Substitutions in a nanobody against a cupin domain

A surface that mixes charged groups with aromatic and aliphatic side chains poses a chemical problem: a binder has to cover the greasy parts without stranding the charges away from water. The target here, an (S)-ureidoglycine aminohydrolase cupin domain-containing protein from Pseudomonadota, presented such a surface to a nanobody.

Target sequence: MTNPAHVIAFETNGAPRATRVDDPALVDAPYDSKSWRCFESTDGRALSGIWEAGPHLERCACDYDEMCHILEGQVRLTDAEGAQRVFGPGDSFVVAAGFVGTWENLTHVRKVFFILTAAAI

Starting nanobody: QVQLQESGGGLVQPGGSLRLSCAASGFTLRGGYSYWVRQAPEKGLEWVSTIVGDEGYTYYKDSVKGRFTVSRDNAKNTLYLQMNSLKPEDAAQYYCAKIPRYIMHLADSPTNKTYRGQGTQVTVSS

Here is the predicted structure of the unmutated complex.
């Protein structure tokens, strides 16, 4: 069974890319993540798929845009001035280029993502 | 070629001060993540401080907050760590490091590679 030409369904029935994040500049406690990269643009500047990870707190500075749609769990974003917002299932948001702060999975989180960068990944 | 070269380590008495420098060549320090880590005797690698983004936002490990100041001189392409009120527990090999582009939710991306110098020794004793 095949999708229509140029239509990419986001599916997680295949093996994910599993990664451990343990750089002390990014996290005080290491965490594991899984991603399914369902779409990659021909020029390599856009990637999209499904991501999940357990609870963690990560320091971030983004020079790219990332659209997120939360499927499960709760995420807290905190900017450099301390302003915070929590997002949960059904919420959509963008972390735009220029963001400096923290990303926190308050729970296990599963989300759709679309990442756009200025240069090929 | 990309290089990071630390300097400014040495022997200091408790309560003293040192200023570490990290000169970068082959890339620009502005933007991305520029940070200090240290390896103390009998301990693993420990994050100390980060300066991030074009604006130069700073973060510190709690145990050094108020005593250490990280800064960046973009014209000289040099990262600094001013260390005041030094304690015996601050004795370590100090490394500067750079992550030029980090894409948080694509953790295995080639752009997430870290560059790190060879380090400079800080000794705190009488």
């Amino acid at each position: 069974m095949t999708n229509p030409a140029h239509v990419i369904a986001f599916e997680t029935n295949g093996a994910p890319r599993a990664t451990r994040v343990d750089d002390p500049a990014l996290v005080d406690a290491p965490y594991d993540s899984k991603s399914w990269r369902c779409f990659e643009s021909t020029d390599g500047r856009a990637l999209s798929g499904i991501w999940e990870a357990g609870p963690h707190l990560e320091r971030c500075a983004c020079d790219y845009d990332e659209m997120c749609h939360i499927l499960e769990g709760q995420v807290r974003l905190t900017d450099a001035e301390g302003a915070q917002r929590v997002f949960g299932p059904g919420d959509s948001f963008v972390v735009a280029a220029g963001f400096v702060g923290t990303w926190e999975n308050l729970t296990h989180v599963r989300k759709v993502f679309f990442i756009l960068t200025a240069a090929a990944i | 070629q990309v290089q990071l070269q630390e300097s400014g380590g040495g022997l200091v008495q408790p309560g003293g001060s040192l200023r570490l420098s990290c000169a970068a060549s082959g890339f620009t320090l502005r933007g991305g993540y520029s940070y200090w880590v240290r390896q103390a005797p009998e301990k693993g690698l420990e994050w100390v401080s980060t300066i991030v983004g074009d604006e130069g936002y700073t973060y510190y490990k709690d145990s050094v907050k108020g005593r250490f100041t990280v800064s960046r001189d973009n014209a000289k392409n040099t990262l600094y760590l001013q260390m005041n009120s030094l304690k015996p527990e601050d004795a370590a090999q100090y490394y500067c490091a750079k992550i030029p582009r980090y894409i948080m939710h694509l953790a295995d991306s080639p752009t997430n590679k870290t560059y790190r110098g060879q380090g400079t020794q800080v000794t705190v004793s009488s």

Every structure and effect described here came from computer prediction, and none was measured. Each mutant was compared with the parent sequence, meaning the best design up to that point. Residues are numbered sequentially along each chain, without an antibody numbering scheme.

The first mutant changed valine 52 to leucine, tyrosine 102 to phenylalanine and leucine 106 to tyrosine, and was predicted to be damaging. In CDR2, Leu52 lay against target Ala61, as valine had. In CDR3, Phe102 still touched target Leu26 but lost the packing and hydrogen bond to Glu58, while Tyr106 gave up target Leu47 and gained a backbone hydrogen bond to Arg37. The missing hydroxyl at 102 may have mattered, but the three effects could not be separated. None of the substitutions was kept.

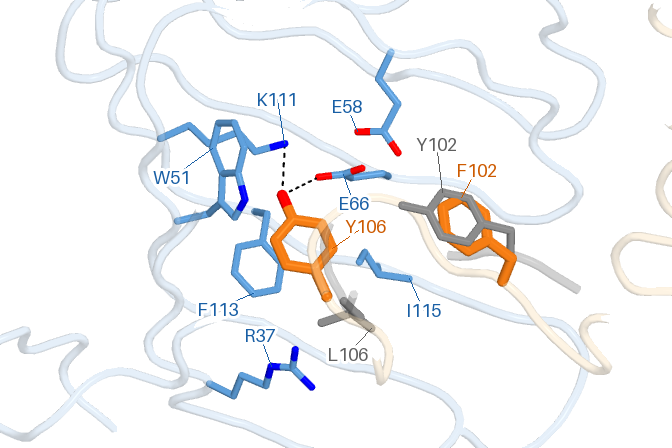
Leucine 106 to tyrosine and tyrosine 102 to phenylalanine, with old side chains gray, new ones orange, and target residues, including Arg37, Glu58 and Phe113, blue. The close-ups each come from a single predicted structure, whose polar contacts are dashed; a bond that most other predictions lack is treated as absent in the text.

Changing tyrosine 35 to histidine in CDR1 gave a predicted loss. Both rings rested on target Ala25, but only tyrosine hydrogen-bonded to Asp23. The shorter histidine probably could not reach that carboxylate, and tyrosine stayed.

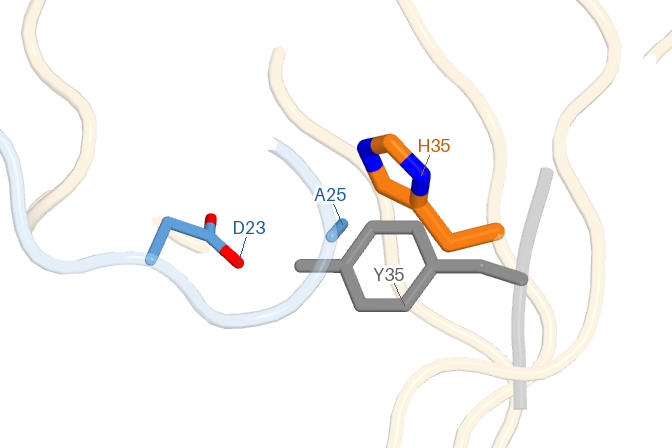
Tyrosine 35 to histidine, beside target Asp23 and Ala25.

Tyrosine 33 to aspartate, also in CDR1, was predicted to be damaging and was dropped. Tyrosine had covered target Leu26, Cys60 and Ala61 and hydrogen-bonded to the backbone from Arg59 to Ala61. Aspartate merely grazed Ala61, apparently offering nothing in exchange for those interactions.

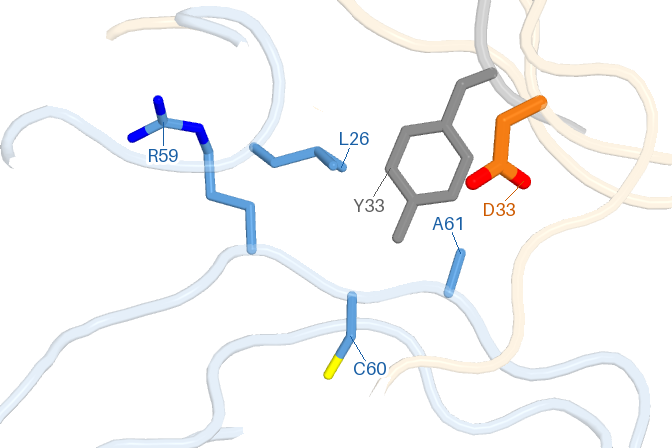
Tyrosine 33 to aspartate, with target Leu26, Arg59, Cys60 and Ala61.

Valine 52 to alanine brought a predicted gain. Alanine hardly reached target Ala61, where valine had packed, but contacts appeared elsewhere. Binder Tyr59 met target Arg59 and hydrogen-bonded to the Gly101 backbone, and the backbone of binder His105 bonded to target Ser35. A smaller side chain may have let the surrounding surfaces settle together. This mutant became the parent sequence.

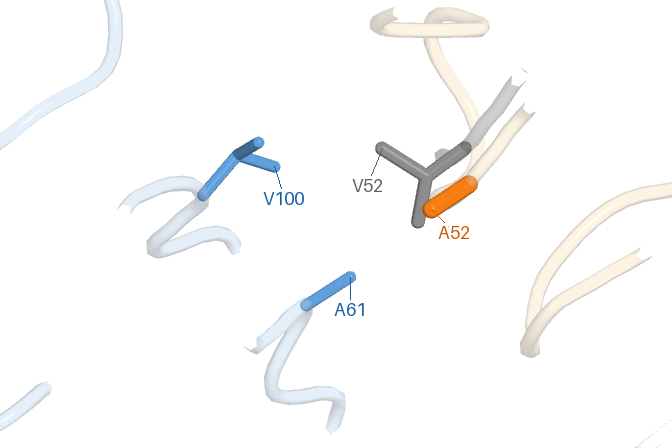
Valine 52 to alanine, near target Ala61 and Val100.

A predicted loss followed the substitution of tyrosine 57 to phenylalanine in CDR2. Either ring packed against target Ala80 and Val100, so the local contacts did not explain the result, although binder His105 lost its bond to target Ser35. The parent sequence kept Tyr57.

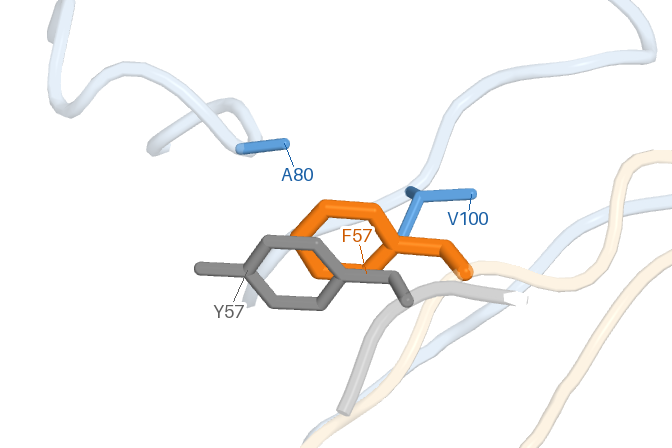
Tyrosine 57 to phenylalanine, with target Ala80 and Val100.

In CDR3, methionine 104 to arginine was predicted to be damaging. Methionine had nestled among target Glu58, Cys60 and Trp103. Arginine lay against target Trp51 and Trp103 and formed a salt bridge with Glu58, but also approached the positive Lys111. Meanwhile, binder Tyr102 lost its hydrogen bond to Glu58. Repulsion and disturbed neighbors may have outweighed the new ion pair in this background, and the mutant was set aside.

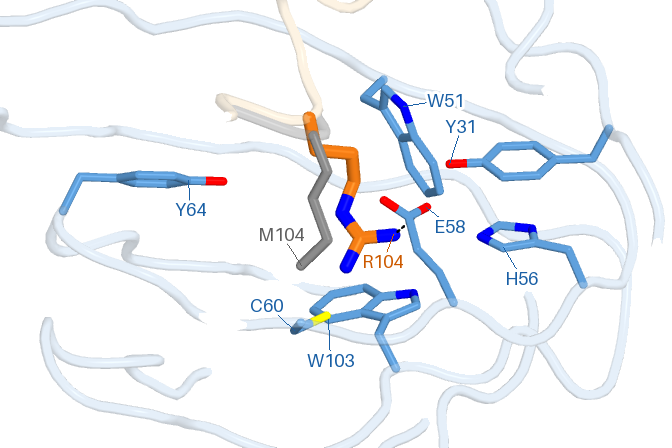
Methionine 104 to arginine, among target Trp51, Glu58, Cys60, Tyr64 and Trp103.

Isoleucine 99 to tyrosine, in the same loop, produced a large predicted loss and was discarded. Tyrosine preserved the packing against target Asp23 and Leu26 and even added a hydrogen bond to Asp23. Farther along, binder His105 and Ala107 lost their contacts with target Ser35 and Arg17, respectively. The bulky ring may have displaced the loop, though its own contacts did not account for so large an effect.

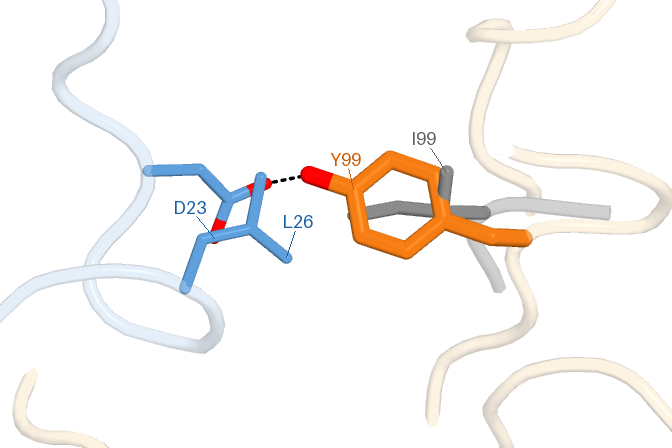
Isoleucine 99 to tyrosine, beside target Asp23 and Leu26.

The mutant carrying arginine 101 to glycine was predicted to be severely damaging. Arginine had only brushed target Asp63, and glycine made no lasting contact. However, binder His105, Ala107 and Pro110 all lost interactions with the target. Because glycine frees the backbone, a plausible cause was a change in the shape of CDR3. Arg101 was retained.

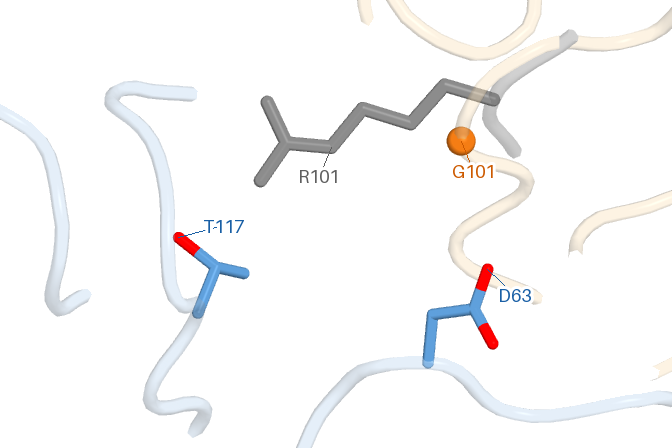
Arginine 101 to glycine, with target Asp63 and Thr117.

Combining isoleucine 99 to leucine, alanine 107 to aspartate and serine 109 to proline led to a predicted loss. Leu99 withdrew from target Asp23 and Leu26, and Asp107 lost alanine's packing against target Arg17, Lys34 and Ser35. Pro109 gained packing against target Thr19 and Val21, while binder Asp108 traded its salt bridge with target Arg37 for a hydrogen bond to Thr19. No one substitution could be blamed, and none was carried forward.

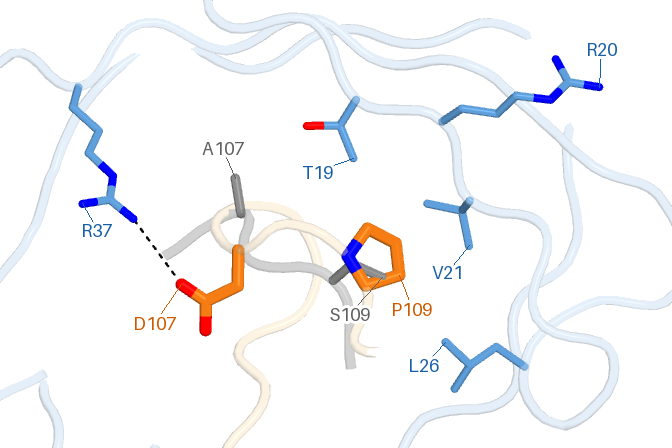
Alanine 107 to aspartate and serine 109 to proline near target Thr19, Val21 and Arg37, with the old binder laid onto the new pose.

Leucine 106 to histidine was predicted to be damaging. Histidine maintained contact with target Leu47, Phe113 and Ile115 and exchanged Arg37 for Trp51, but the adjacent binder His105 lost its bonds to target Glu66 and Ser35. A polar ring probably suited this greasy patch less well and unsettled its neighbor. Leucine remained.

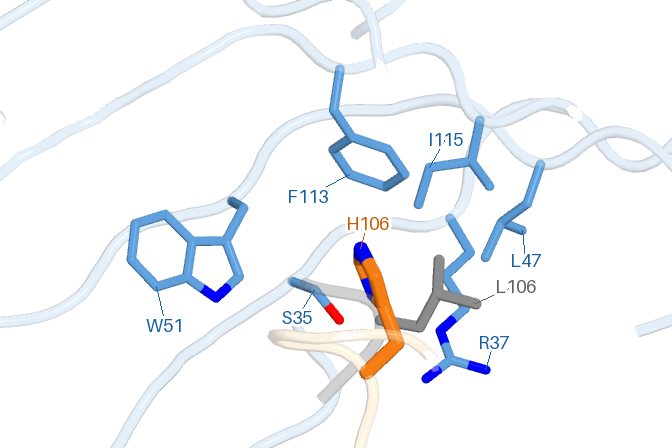
Leucine 106 to histidine, among target Leu47, Trp51, Phe113 and Ile115.

In CDR2, tyrosine 59 to leucine was predicted to be advantageous. Tyrosine's packing against target Arg59 and hydrogen bond to the Gly101 backbone gave way to leucine's contact with target Val100. Elsewhere, binder Val37 reached target Pro24, binder Tyr57 met target Gly98, and binder Arg101 bonded to the backbone of target Ala119. The aliphatic pairing and these adjustments seemed to repay the lost hydrogen bond. Leu59 joined Ala52 in the parent sequence.

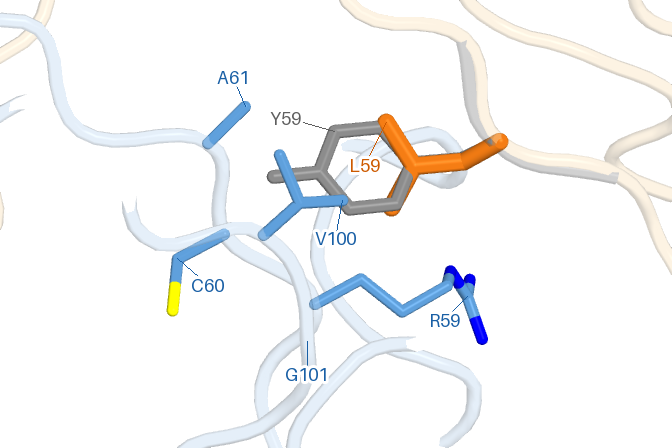
Tyrosine 59 to leucine near target Arg59, Val100 and Gly101, with the old binder laid onto the new pose.

Methionine 104 to arginine, repeated in this new background, gave a large predicted loss. Arginine again formed a salt bridge with target Glu58 and gave up methionine's contact with Cys60, while binder Tyr102 stopped packing against Glu58. Competition between the two binder residues for that glutamate may have contributed. The parent sequence was unchanged.

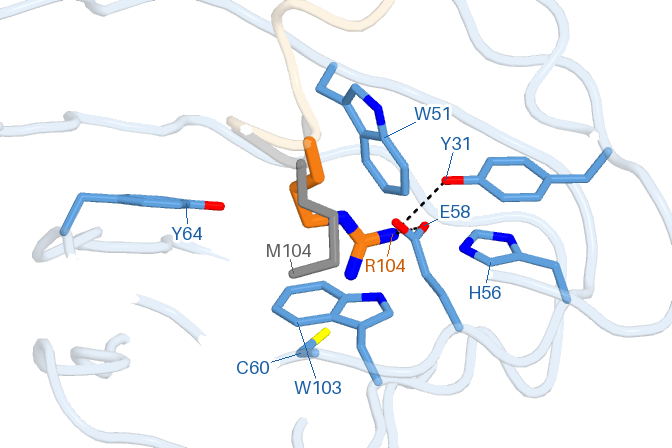
Methionine 104 to arginine, with target Glu58, Cys60, Tyr64 and Trp103.

Isoleucine 99 to arginine was predicted to be damaging, and this mutant was not kept. Arginine made a salt bridge with target Asp23 but abandoned Leu26. Binder Tyr102 and Met104 also lost packing against target Glu58, as did binder Ile103 against target Ile115. Here the charge pair apparently came at the expense of the loop's fit.

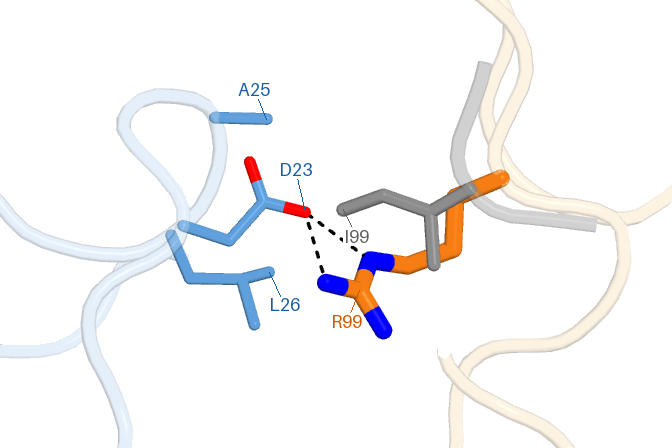
Isoleucine 99 to arginine, beside target Asp23, Ala25 and Leu26.

Together, tyrosine 33 to alanine, isoleucine 99 to arginine and methionine 104 to arginine yielded a predicted gain and became the parent sequence. The nanobody shifted on the target. Ala33 only skimmed target Ala61, releasing tyrosine's hold on target Leu26, and Arg99 now both paired with target Asp23 and packed against Leu26. Arg104 lay against target Glu58 and Trp103, without a salt bridge and close to Lys111. In the binder framework, Leu45 replaced Val37 and Trp47 against target Pro24, while binder Tyr35 lost its bond to target Asp23. Each arginine alone had been a predicted loss, so removing the ring at 33 may have made room for a pose that accommodated them. No mutant isolated that effect, and the gain belonged to the combination.

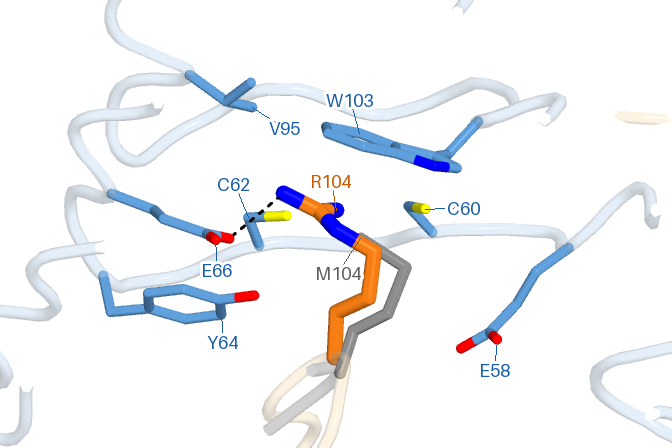
Methionine 104 to arginine in the triple mutant, with target Glu58, Tyr64, Glu66 and Trp103.

A mutant with alanine 52 to valine, leucine 59 to tyrosine and threonine 114 to phenylalanine showed a large predicted loss and was rejected. Val52 added contact with target Ala61, whereas Tyr59 kept target Val100 but lost Ala80 and Gly101. Phe114 put a nonpolar ring against target Asp23, where threonine had made a hydrogen bond. Reversing two earlier predicted gains and depriving a carboxylate of a partner could each have contributed.

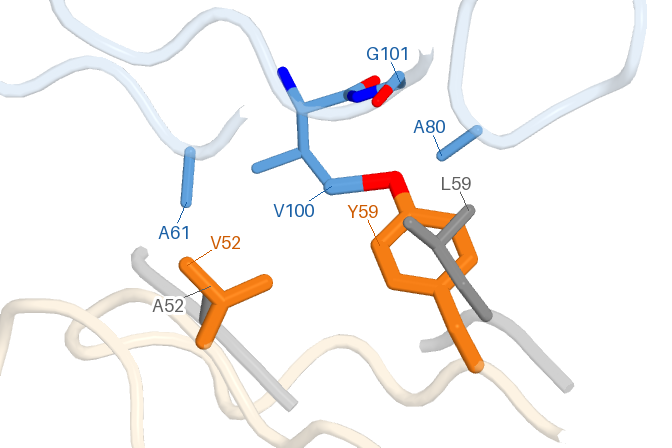
Leucine 59 to tyrosine and alanine 52 to valine, with target Ala61, Ala80, Val100 and Gly101.

The best design overall therefore differed from the start by carrying Ala33, Ala52, Leu59, Arg99 and Arg104. It represented a large predicted gain over the starting nanobody, and its interface was modelled with confidence.

Final nanobody: QVQLQESGGGLVQPGGSLRLSCAASGFTLRGGASYWVRQAPEKGLEWVSTIAGDEGYTLYKDSVKGRFTVSRDNAKNTLYLQMNSLKPEDAAQYYCAKRPRYIRHLADSPTNKTYRGQGTQVTVSS

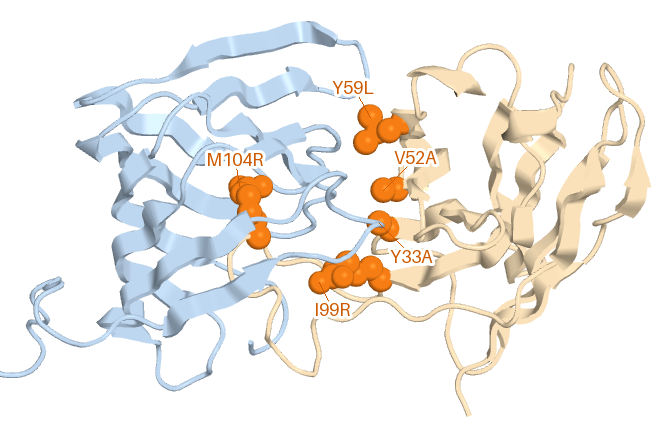
The whole final complex, with the target pale blue, the binder pale orange and side chains that differ from the start as orange spheres.

Against this target, the predictions favored an interface carried largely by CDR3, with polar partners for the target's charges. Binder Arg99 and Thr114 served target Asp23, binder Tyr102 and His105 bonded to target Glu58 and Glu66, and binder Asp108 paired with target Arg17 and Arg37. Aliphatic Ile103 and Leu106 in the binder covered target Tyr64 and Leu47. In CDR2, the predictions preferred a small residue at 52, tyrosine at 57 and leucine at 59, all gathered around target Val100.

They disfavored glycine at binder position 101, tyrosine at 99, aspartate at 33, phenylalanine at 57, and histidine at 35 or 106. An added salt bridge was not enough for a predicted gain: arginines at 99 and 104 were favored only when they arrived together with a small alanine at 33, in a shifted pose.